Researcher: A glutamate on a helix of our target, profilin, meets a tyrosine, an arginine and a leucine from the nanobody we start with.

The target sequence is: MSWDSYIDNLLGHCVGQCDTACIIGKDGSKWTTDGHASALKITAQEAATVGKAFTSSDMTPFQASGIVIAGVKYQFLRGDDILALGKKKDHGAVTLQCSKTAVVIGHTKEGGTQGNTNKGVAVIAEYLESLGM

The starting nanobody is: EVQLVESGGGVVQPGGSLRLSCAASGFTISEDVMYWYRQAAGIERELIARIFIGGITYYVDSVKGRFTISRDNSENTMYLQMNSLRAEDTGLYYCAKLEMMPNGFIDFIWGQGTLVTVSS

Co-folded model of the target and the binder:
């Protein structure tokens, strides 16, 4: 069973504002693959860092060093125990929201509206939460 | 078949209280993420509150401290306790849950709504 169809589902909620997405486990594993045309190509090291932050509910590393996704360092805007937001001039924005065991990540294209990506990420993460995942 | 039925709406004066109910059938409410939305006339539905499987709750800023979401798992029912009601709380109140539709798209299943009118 492939998780890659969740990328399409997420993008369907974002009104064209999110161009790439992925899902990782809080353990740093990659649930979605890089083979999907709209895959956000998070590295293994980045996935481990992100997973650890949400497992510990500690956003201090993001506050101190930004959110690094697919080799781009996004400035941390805000977050809580389930959500983290970042932006980078000329590179768009990233939205991260966790479920019980996963982190759903969406990238807002340059010039796009992050609020729409936030909605799509939330739908997927909260659906996974409703499955106990 | 998943069904959600809201009740408990009515007319109340500013500063008053109401308790809304969302009776669920076709699924176990304690095993799902549940939502309250409201819709004022001419405006899109807006999120008010969520309750996660483990009982953790989230509220939008405009209702924090005034509204409380809860559930009674033995009755398979969710509640919204609304205190210190204001005129801007007037609207149609919906409970909802996320579901995978037959076409594979994840979207909300809604109840029919219950009307709350806050007026003097």
């Amino acid at each position: 069973m492939s998780w890659d169809s969740y990328i399409d589902n997420l993008l369907g909620h974002c009104v064209g504002q999110c161009d790439t997405a992925c899902i990782i486990g809080k353990d740093g594993s990659k649930w979605t693959t890089d083979g999907h045309a709209s895959a956000l190509k998070i590295t293994a090291q980045e996935a481990a860092t992100v997973g650890k932050a949400f497992t510990s509910s500690d956003m201090t590393p993001f506050q101190a060093s930004g959110i690094v996704i697919a080799g781009v360092k996004y400035q941390f805007l805000r977050g809580d125990d389930i959500l983290a937001l970042g932006k980078k001039k000329d590179h768009g924005a990233v939205t991260l929201q966790c479920s019980k065991t996963a982190v759903v990540i969406g990238h807002t294209k340059e010039g796009g509206t992050q609020g729409n990506t936030n909605k799509g990420v939330a739908v997927i993460a909260e659906y996974l939460e409703s499955l106990g995942m | 078949e998943v069904q959600l039925v809201e009740s408990g709406g009515g007319v109340v004066q500013p500063g008053g209280s109401l308790r809304l109910s969302c009776a669920a059938s076709g699924f176990t409410i304690s095993e799902d993420v549940m939502y309250w939305y409201r819709q004022a006339a001419g405006i899109e539905r807006e999120l008010i509150a969520r309750i996660f499987i483990g009982g953790i709750t989230y509220y939008v800023d405009s209702v924090k401290g005034r509204f409380t979401i809860s559930r009674d798992n033995s009755e398979n029912t969710m509640y919204l306790q609304m205190n210190s009601l204001r005129a801007e709380d007037t609207g149609l109140y919906y409970c909802a849950k996320l579901e995978m539709m037959p076409n594979g798209f994840i979207d909300f299943i809604w109840g029919q709504g219950t009307l709350v009118t806050v007026s003097s």

Numbering runs sequentially along each chain, without an antibody scheme. What surrounds that glutamate?

Modeller: It is profilin's E126, which hydrogen-bonds to binder Y35, forms a salt bridge with binder R50 and lies against binder L98. The nanobody's CDR2 reaches profilin's I82, E129 and S130, while CDR3 spans the helices carrying profilin's N9 and Y127. These structures, and every verdict on whether a replacement strengthens, weakens or maintains binding, come from computation rather than measurement.

Researcher: The first step is G to Y at position 104, in the binder's CDR3. What happens?

Modeller: The glycine's backbone hydrogen-bonds to profilin's N9. Replacing it is a large predicted loss, and the variant has no reliable placement on the target. Perhaps the loop needs glycine's flexibility, or lacks room for a ring.

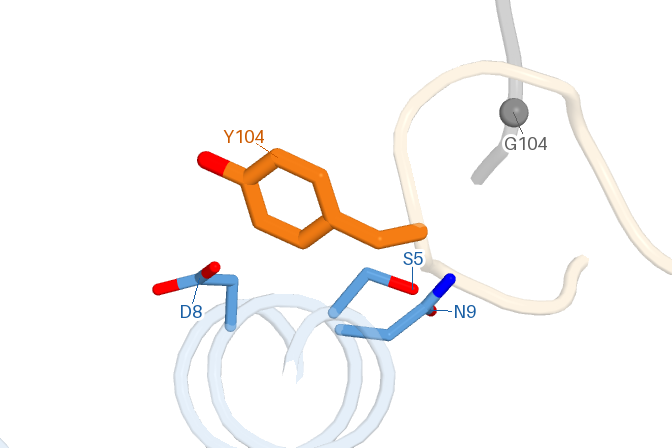
G to Y at position 104, overlaid on the earlier pose near profilin's S5, D8 and N9, with the old side chain gray, the new one orange and target residues blue. Each close-up shows one of several predicted models, with close polar atoms joined by dashes; the text goes by what most predictions agree on, which may be fewer bonds.

Researcher: And I to E at position 106?

Modeller: The isoleucine rests against profilin's Y6, N9, V123 and Y127, with backbone hydrogen bonds to N9 and H13. The variant is far less likely to bind, by the model. No convincing complex forms, probably because burying a charge in this largely hydrophobic patch is costly.

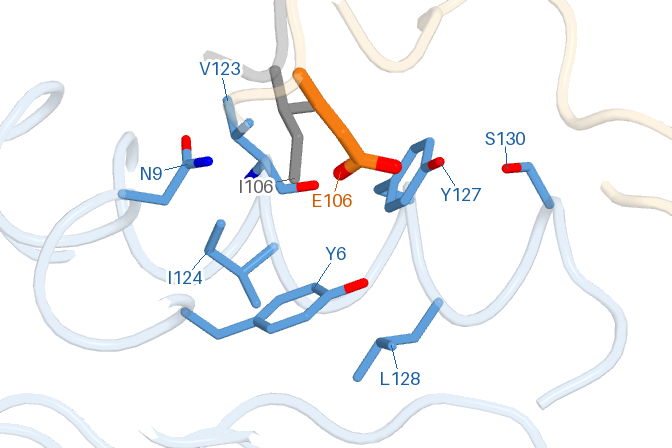
I to E at position 106, overlaid on the earlier pose near profilin's Y6, N9, V123 and Y127.

Researcher: What about Y to R at position 58, in CDR2?

Modeller: The tyrosine leans on I82 in a profilin loop. The replacement is predicted to be beneficial and enters the working design, the best so far, on which each step builds. Arginine forms a salt bridge with profilin's D81, suggesting that a long, positive side chain suits this acidic loop.

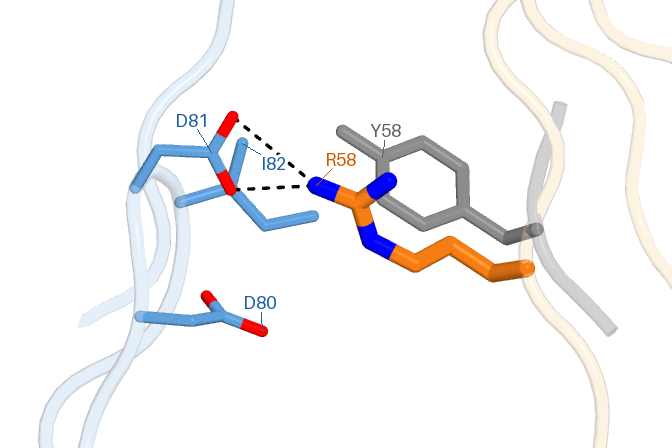
Y to R at position 58, beside profilin's D80, D81 and I82.

Researcher: How does M to W at position 100 fare?

Modeller: This CDR3 methionine contacts profilin's Y127. Tryptophan is predicted to be strongly deleterious. It touches the target's Y6 as well as Y127, but binder F52 loses contact with E126 on profilin. The rigid ring may shift the nanobody where flexible methionine fits easily.

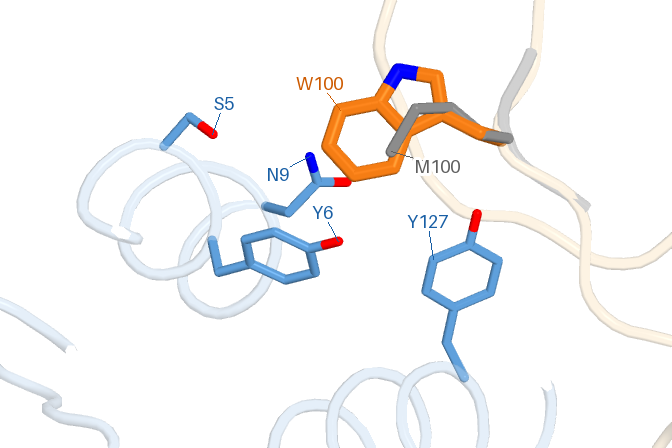
M to W at position 100, beside profilin's Y6, N9 and Y127.

Researcher: And F to Y at position 105?

Modeller: This CDR3 ring lies over profilin's N9, G12 and H13. The step is predicted to be neutral, so phenylalanine stays. Tyrosine still covers the target's G12 and H13, hydrogen-bonding to H13 and the G12 backbone. Those bonds may only repay the cost of taking the hydroxyl out of water.

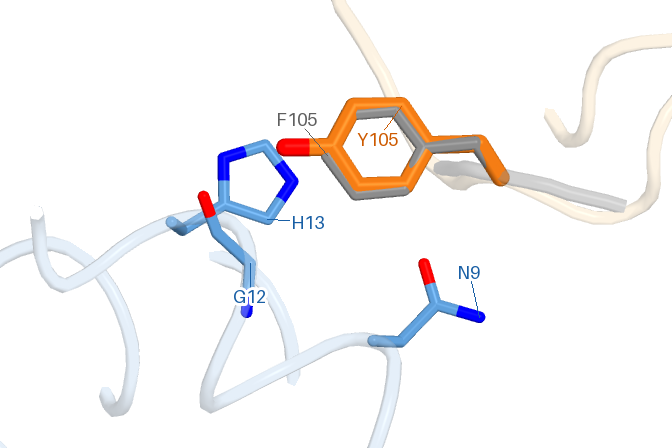
F to Y at position 105, beside profilin's N9, G12 and H13.

Researcher: What does I to T at position 106 do?

Modeller: Isoleucine bridges profilin's helices, from Y6 to V123 and Y127. Threonine brings a large predicted loss, with no dependable pose. It branches like isoleucine but is smaller and polar, so it probably fills the hydrophobic space poorly.

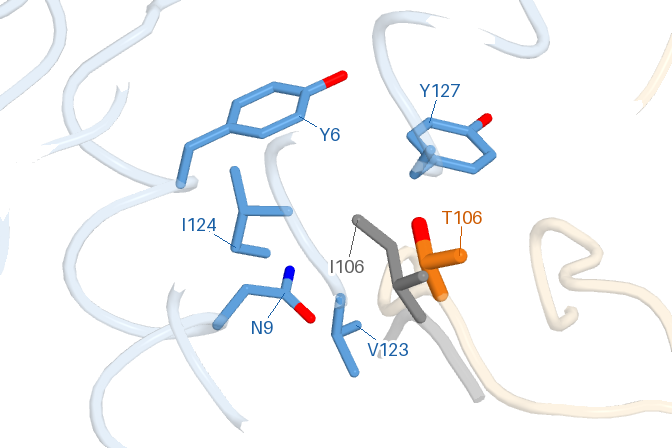
I to T at position 106, overlaid on the earlier pose near profilin's Y6, V123 and Y127.

Researcher: Take F to Y at position 52, in CDR2.

Modeller: In the working design, this ring lies against profilin's E126 and E129. With tyrosine, the nanobody is less likely to bind, by the model. The new residue touches and hydrogen-bonds to the target's E126 but leaves E129. That bond may add little, since binder Y35 and R50 already supply polar partners.

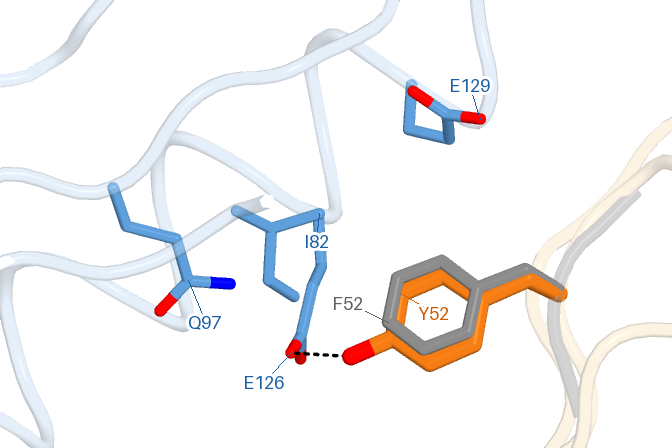
F to Y at position 52, beside profilin's I82, Q97, E126 and E129.

Researcher: What about F to H at position 105?

Modeller: Phenylalanine covers profilin's N9, G12 and H13. Histidine is predicted to be neutral and is not carried forward. It only grazes the target's N9, and binder I106 loses contact with profilin's V123. Close packing by this ring therefore seems dispensable.

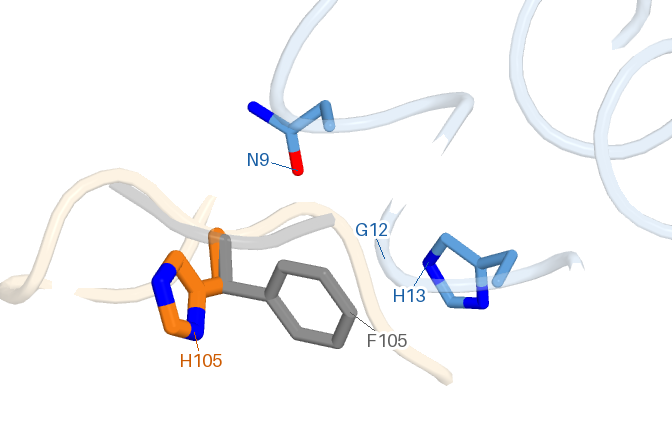
F to H at position 105, beside profilin's N9, G12 and H13.

Researcher: And I to Y at position 106?

Modeller: Isoleucine nestles among profilin's Y6, N9, V123 and Y127. Tyrosine is predicted to be strongly deleterious, and the model cannot place the variant with confidence. The ring is probably too bulky. Taken with glutamate and threonine, it suggests that both size and nonpolar character matter here.

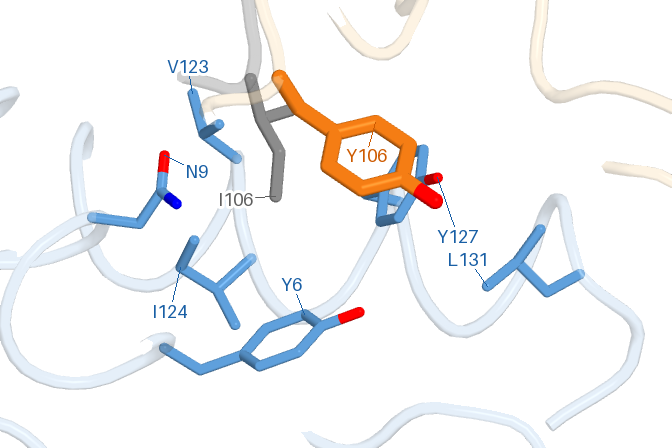
I to Y at position 106, overlaid on the earlier pose near profilin's Y6, V123 and Y127.

Researcher: How does R to L at position 58 compare?

Modeller: Arginine pairs with profilin's D81. Leucine gives a predicted loss, so arginine remains. Shorter and uncharged, leucine merely brushes the target's I82, which supports the idea that the salt bridge is what helps here.

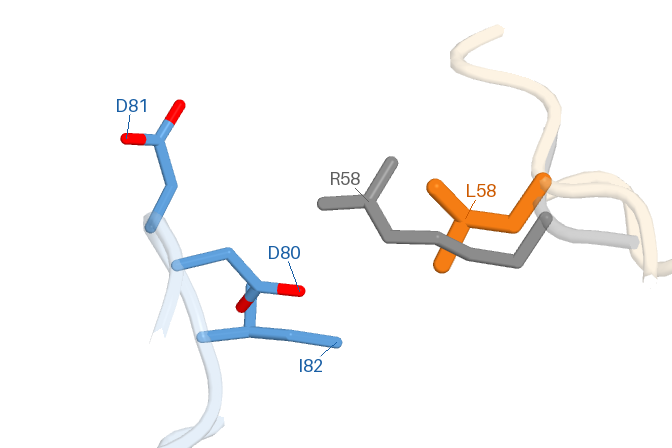
R to L at position 58, beside profilin's D80, D81 and I82.

Researcher: Consider L to E at position 98, in CDR3.

Modeller: Leucine sits against profilin's V123, E126 and Y127. Glutamate is predicted to be deleterious. It keeps those contacts and hydrogen-bonds to the Y127 backbone, but brings a negative charge close to the target's E126. Repulsion probably outweighs the new bond.

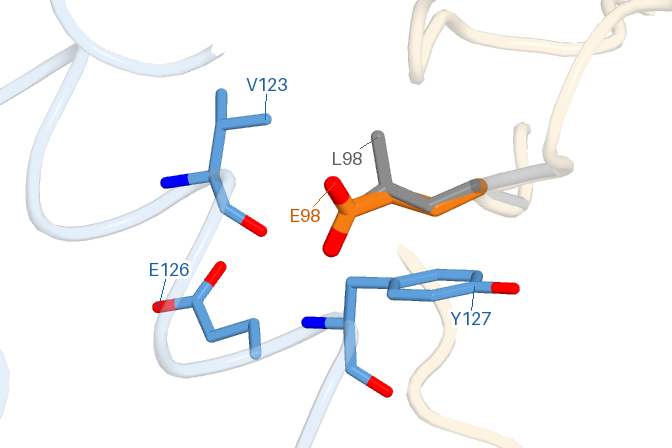
L to E at position 98, beside profilin's V123, E126 and Y127.

Researcher: What happens with F to E at position 105?

Modeller: The ring rests on profilin's N9, G12 and H13. Glutamate makes the nanobody far less likely to bind, by the model. It scarcely reaches the target's N9, but the same holds for the tolerated histidine, so contacts do not explain the difference. The negative charge or the missing ring may be responsible.

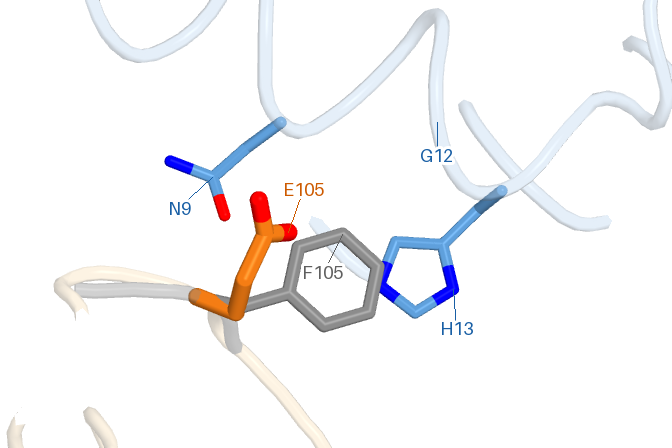
F to E at position 105, beside profilin's N9, G12 and H13.

Researcher: And L to F at position 98?

Modeller: Leucine touches profilin's V123, E126 and Y127. This step is a large predicted loss. Phenylalanine keeps the target's V123 and E126 but loses Y127. Hydrophobicity alone seems insufficient, and a flat ring may fit worse than a compact branch.

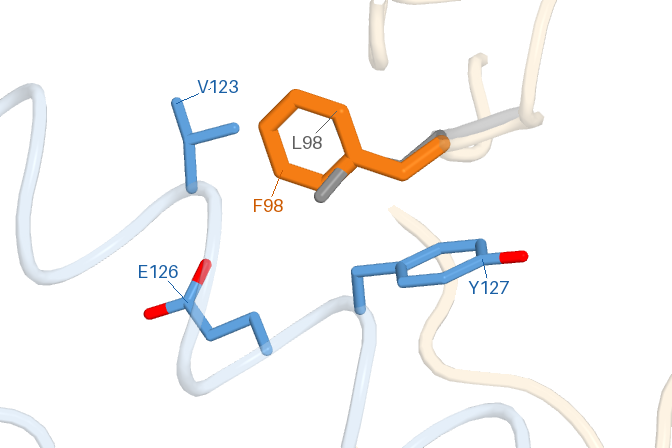
L to F at position 98, beside profilin's V123, E126 and Y127.

Researcher: What about D to T at position 107?

Modeller: This CDR3 aspartate has only glancing contact with profilin's H13. Threonine is predicted to be deleterious. It makes no consistent contact with the target, so the interface explains little. Aspartate might help shape the loop.

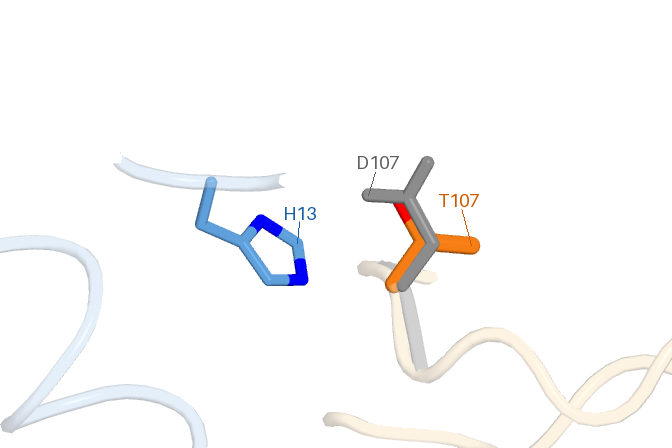
D to T at position 107, near profilin's H13.

Researcher: And G to S at position 54?

Modeller: This CDR2 glycine has no lasting contact with profilin. Serine gives a predicted gain and joins the working design. It has no lasting contact either, leaving the gain unexplained, though it might steady the loop.

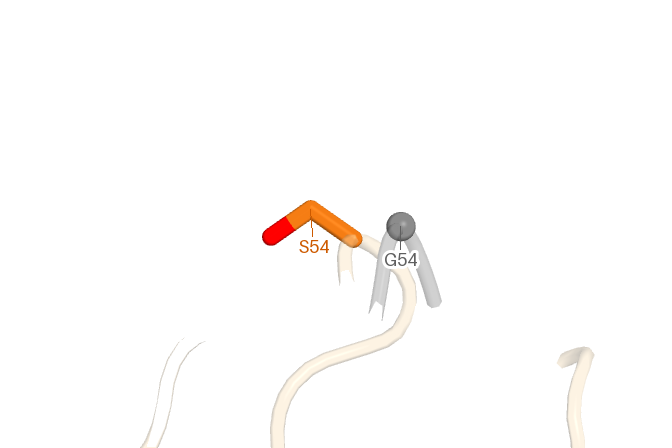
G to S at position 54, with no profilin residue close enough to be drawn.

Researcher: How does D to N at position 32, in CDR1, fare?

Modeller: Aspartate just brushes profilin's S130. The replacement is predicted to be neutral, so aspartate stays. Asparagine makes the same faint contact, while binder V33 gains contact with the target's E126 and a backbone hydrogen bond to S130. The charge here appears to matter little.

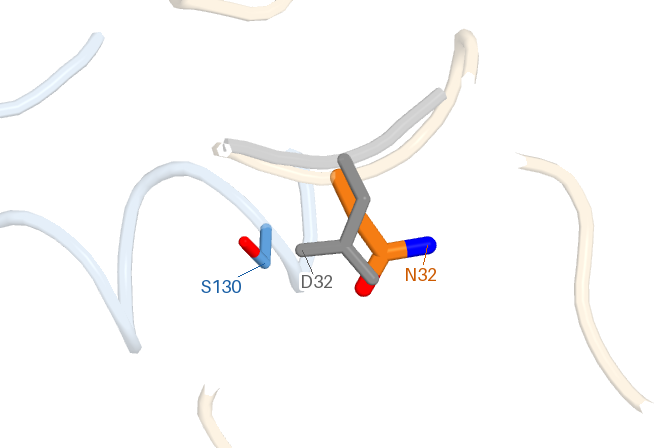
D to N at position 32, near profilin's S130.

Researcher: What does I to T at position 53 do?

Modeller: This CDR2 isoleucine lies against profilin's S130. With threonine, the nanobody is more likely to bind, by the model, and the replacement is kept. Threonine rests on the target's E129 and hydrogen-bonds to it through both backbone and side chain. Meanwhile profilin's E126 gains packing from binder V33 and loses it from binder R50, whose salt bridge persists. A small hydrogen-bond donor probably suits this acidic spot better than a hydrocarbon.

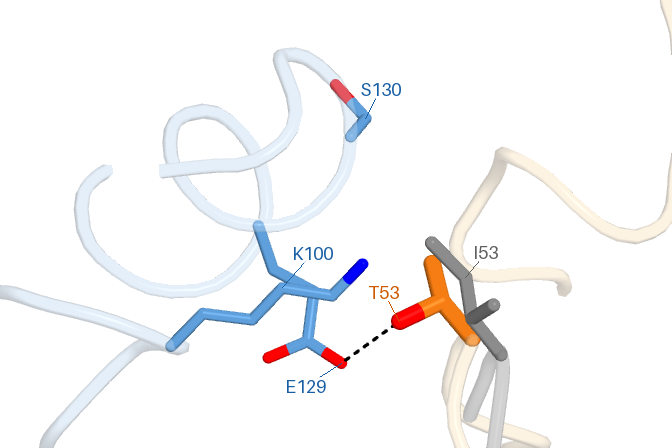
I to T at position 53, beside profilin's K100, E129 and S130.

Researcher: Which design comes out best overall?

Modeller: The one combining Y to R at position 58, G to S at position 54 and I to T at position 53. By the model, it is far more likely to bind than the start. Its interface is confidently predicted, with binder R58 now pairing with profilin's D80 and D81 and lying against I82.

Its sequence is: EVQLVESGGGVVQPGGSLRLSCAASGFTISEDVMYWYRQAAGIERELIARIFTSGITRYVDSVKGRFTISRDNSENTMYLQMNSLRAEDTGLYYCAKLEMMPNGFIDFIWGQGTLVTVSS

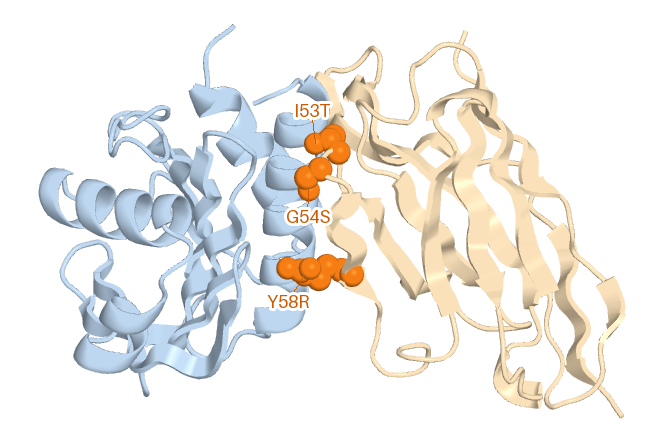
The whole final complex, with profilin pale blue, the nanobody pale orange and side chains that differ from the start as orange spheres.

Researcher: So what does profilin want from a binder?

Modeller: The predictions favor a closely fitted CDR3 against profilin's helices: branched, nonpolar I106 and L98, flexible M100, and glycine at 104. Binder position 105 accepts phenylalanine, tyrosine or histidine. The target's acidic residues are met by polar partners: binder Y35 and R50, never varied here, at E126, binder T53 at E129, and binder R58 at D80 and D81. The model also prefers phenylalanine to tyrosine at binder position 52 and, for unclear reasons, serine at 54 and aspartate at 107. It disfavors larger rings at binder positions 98, 100, 104 and 106, glutamate at 98, 105 and 106, and a small polar side chain at 106.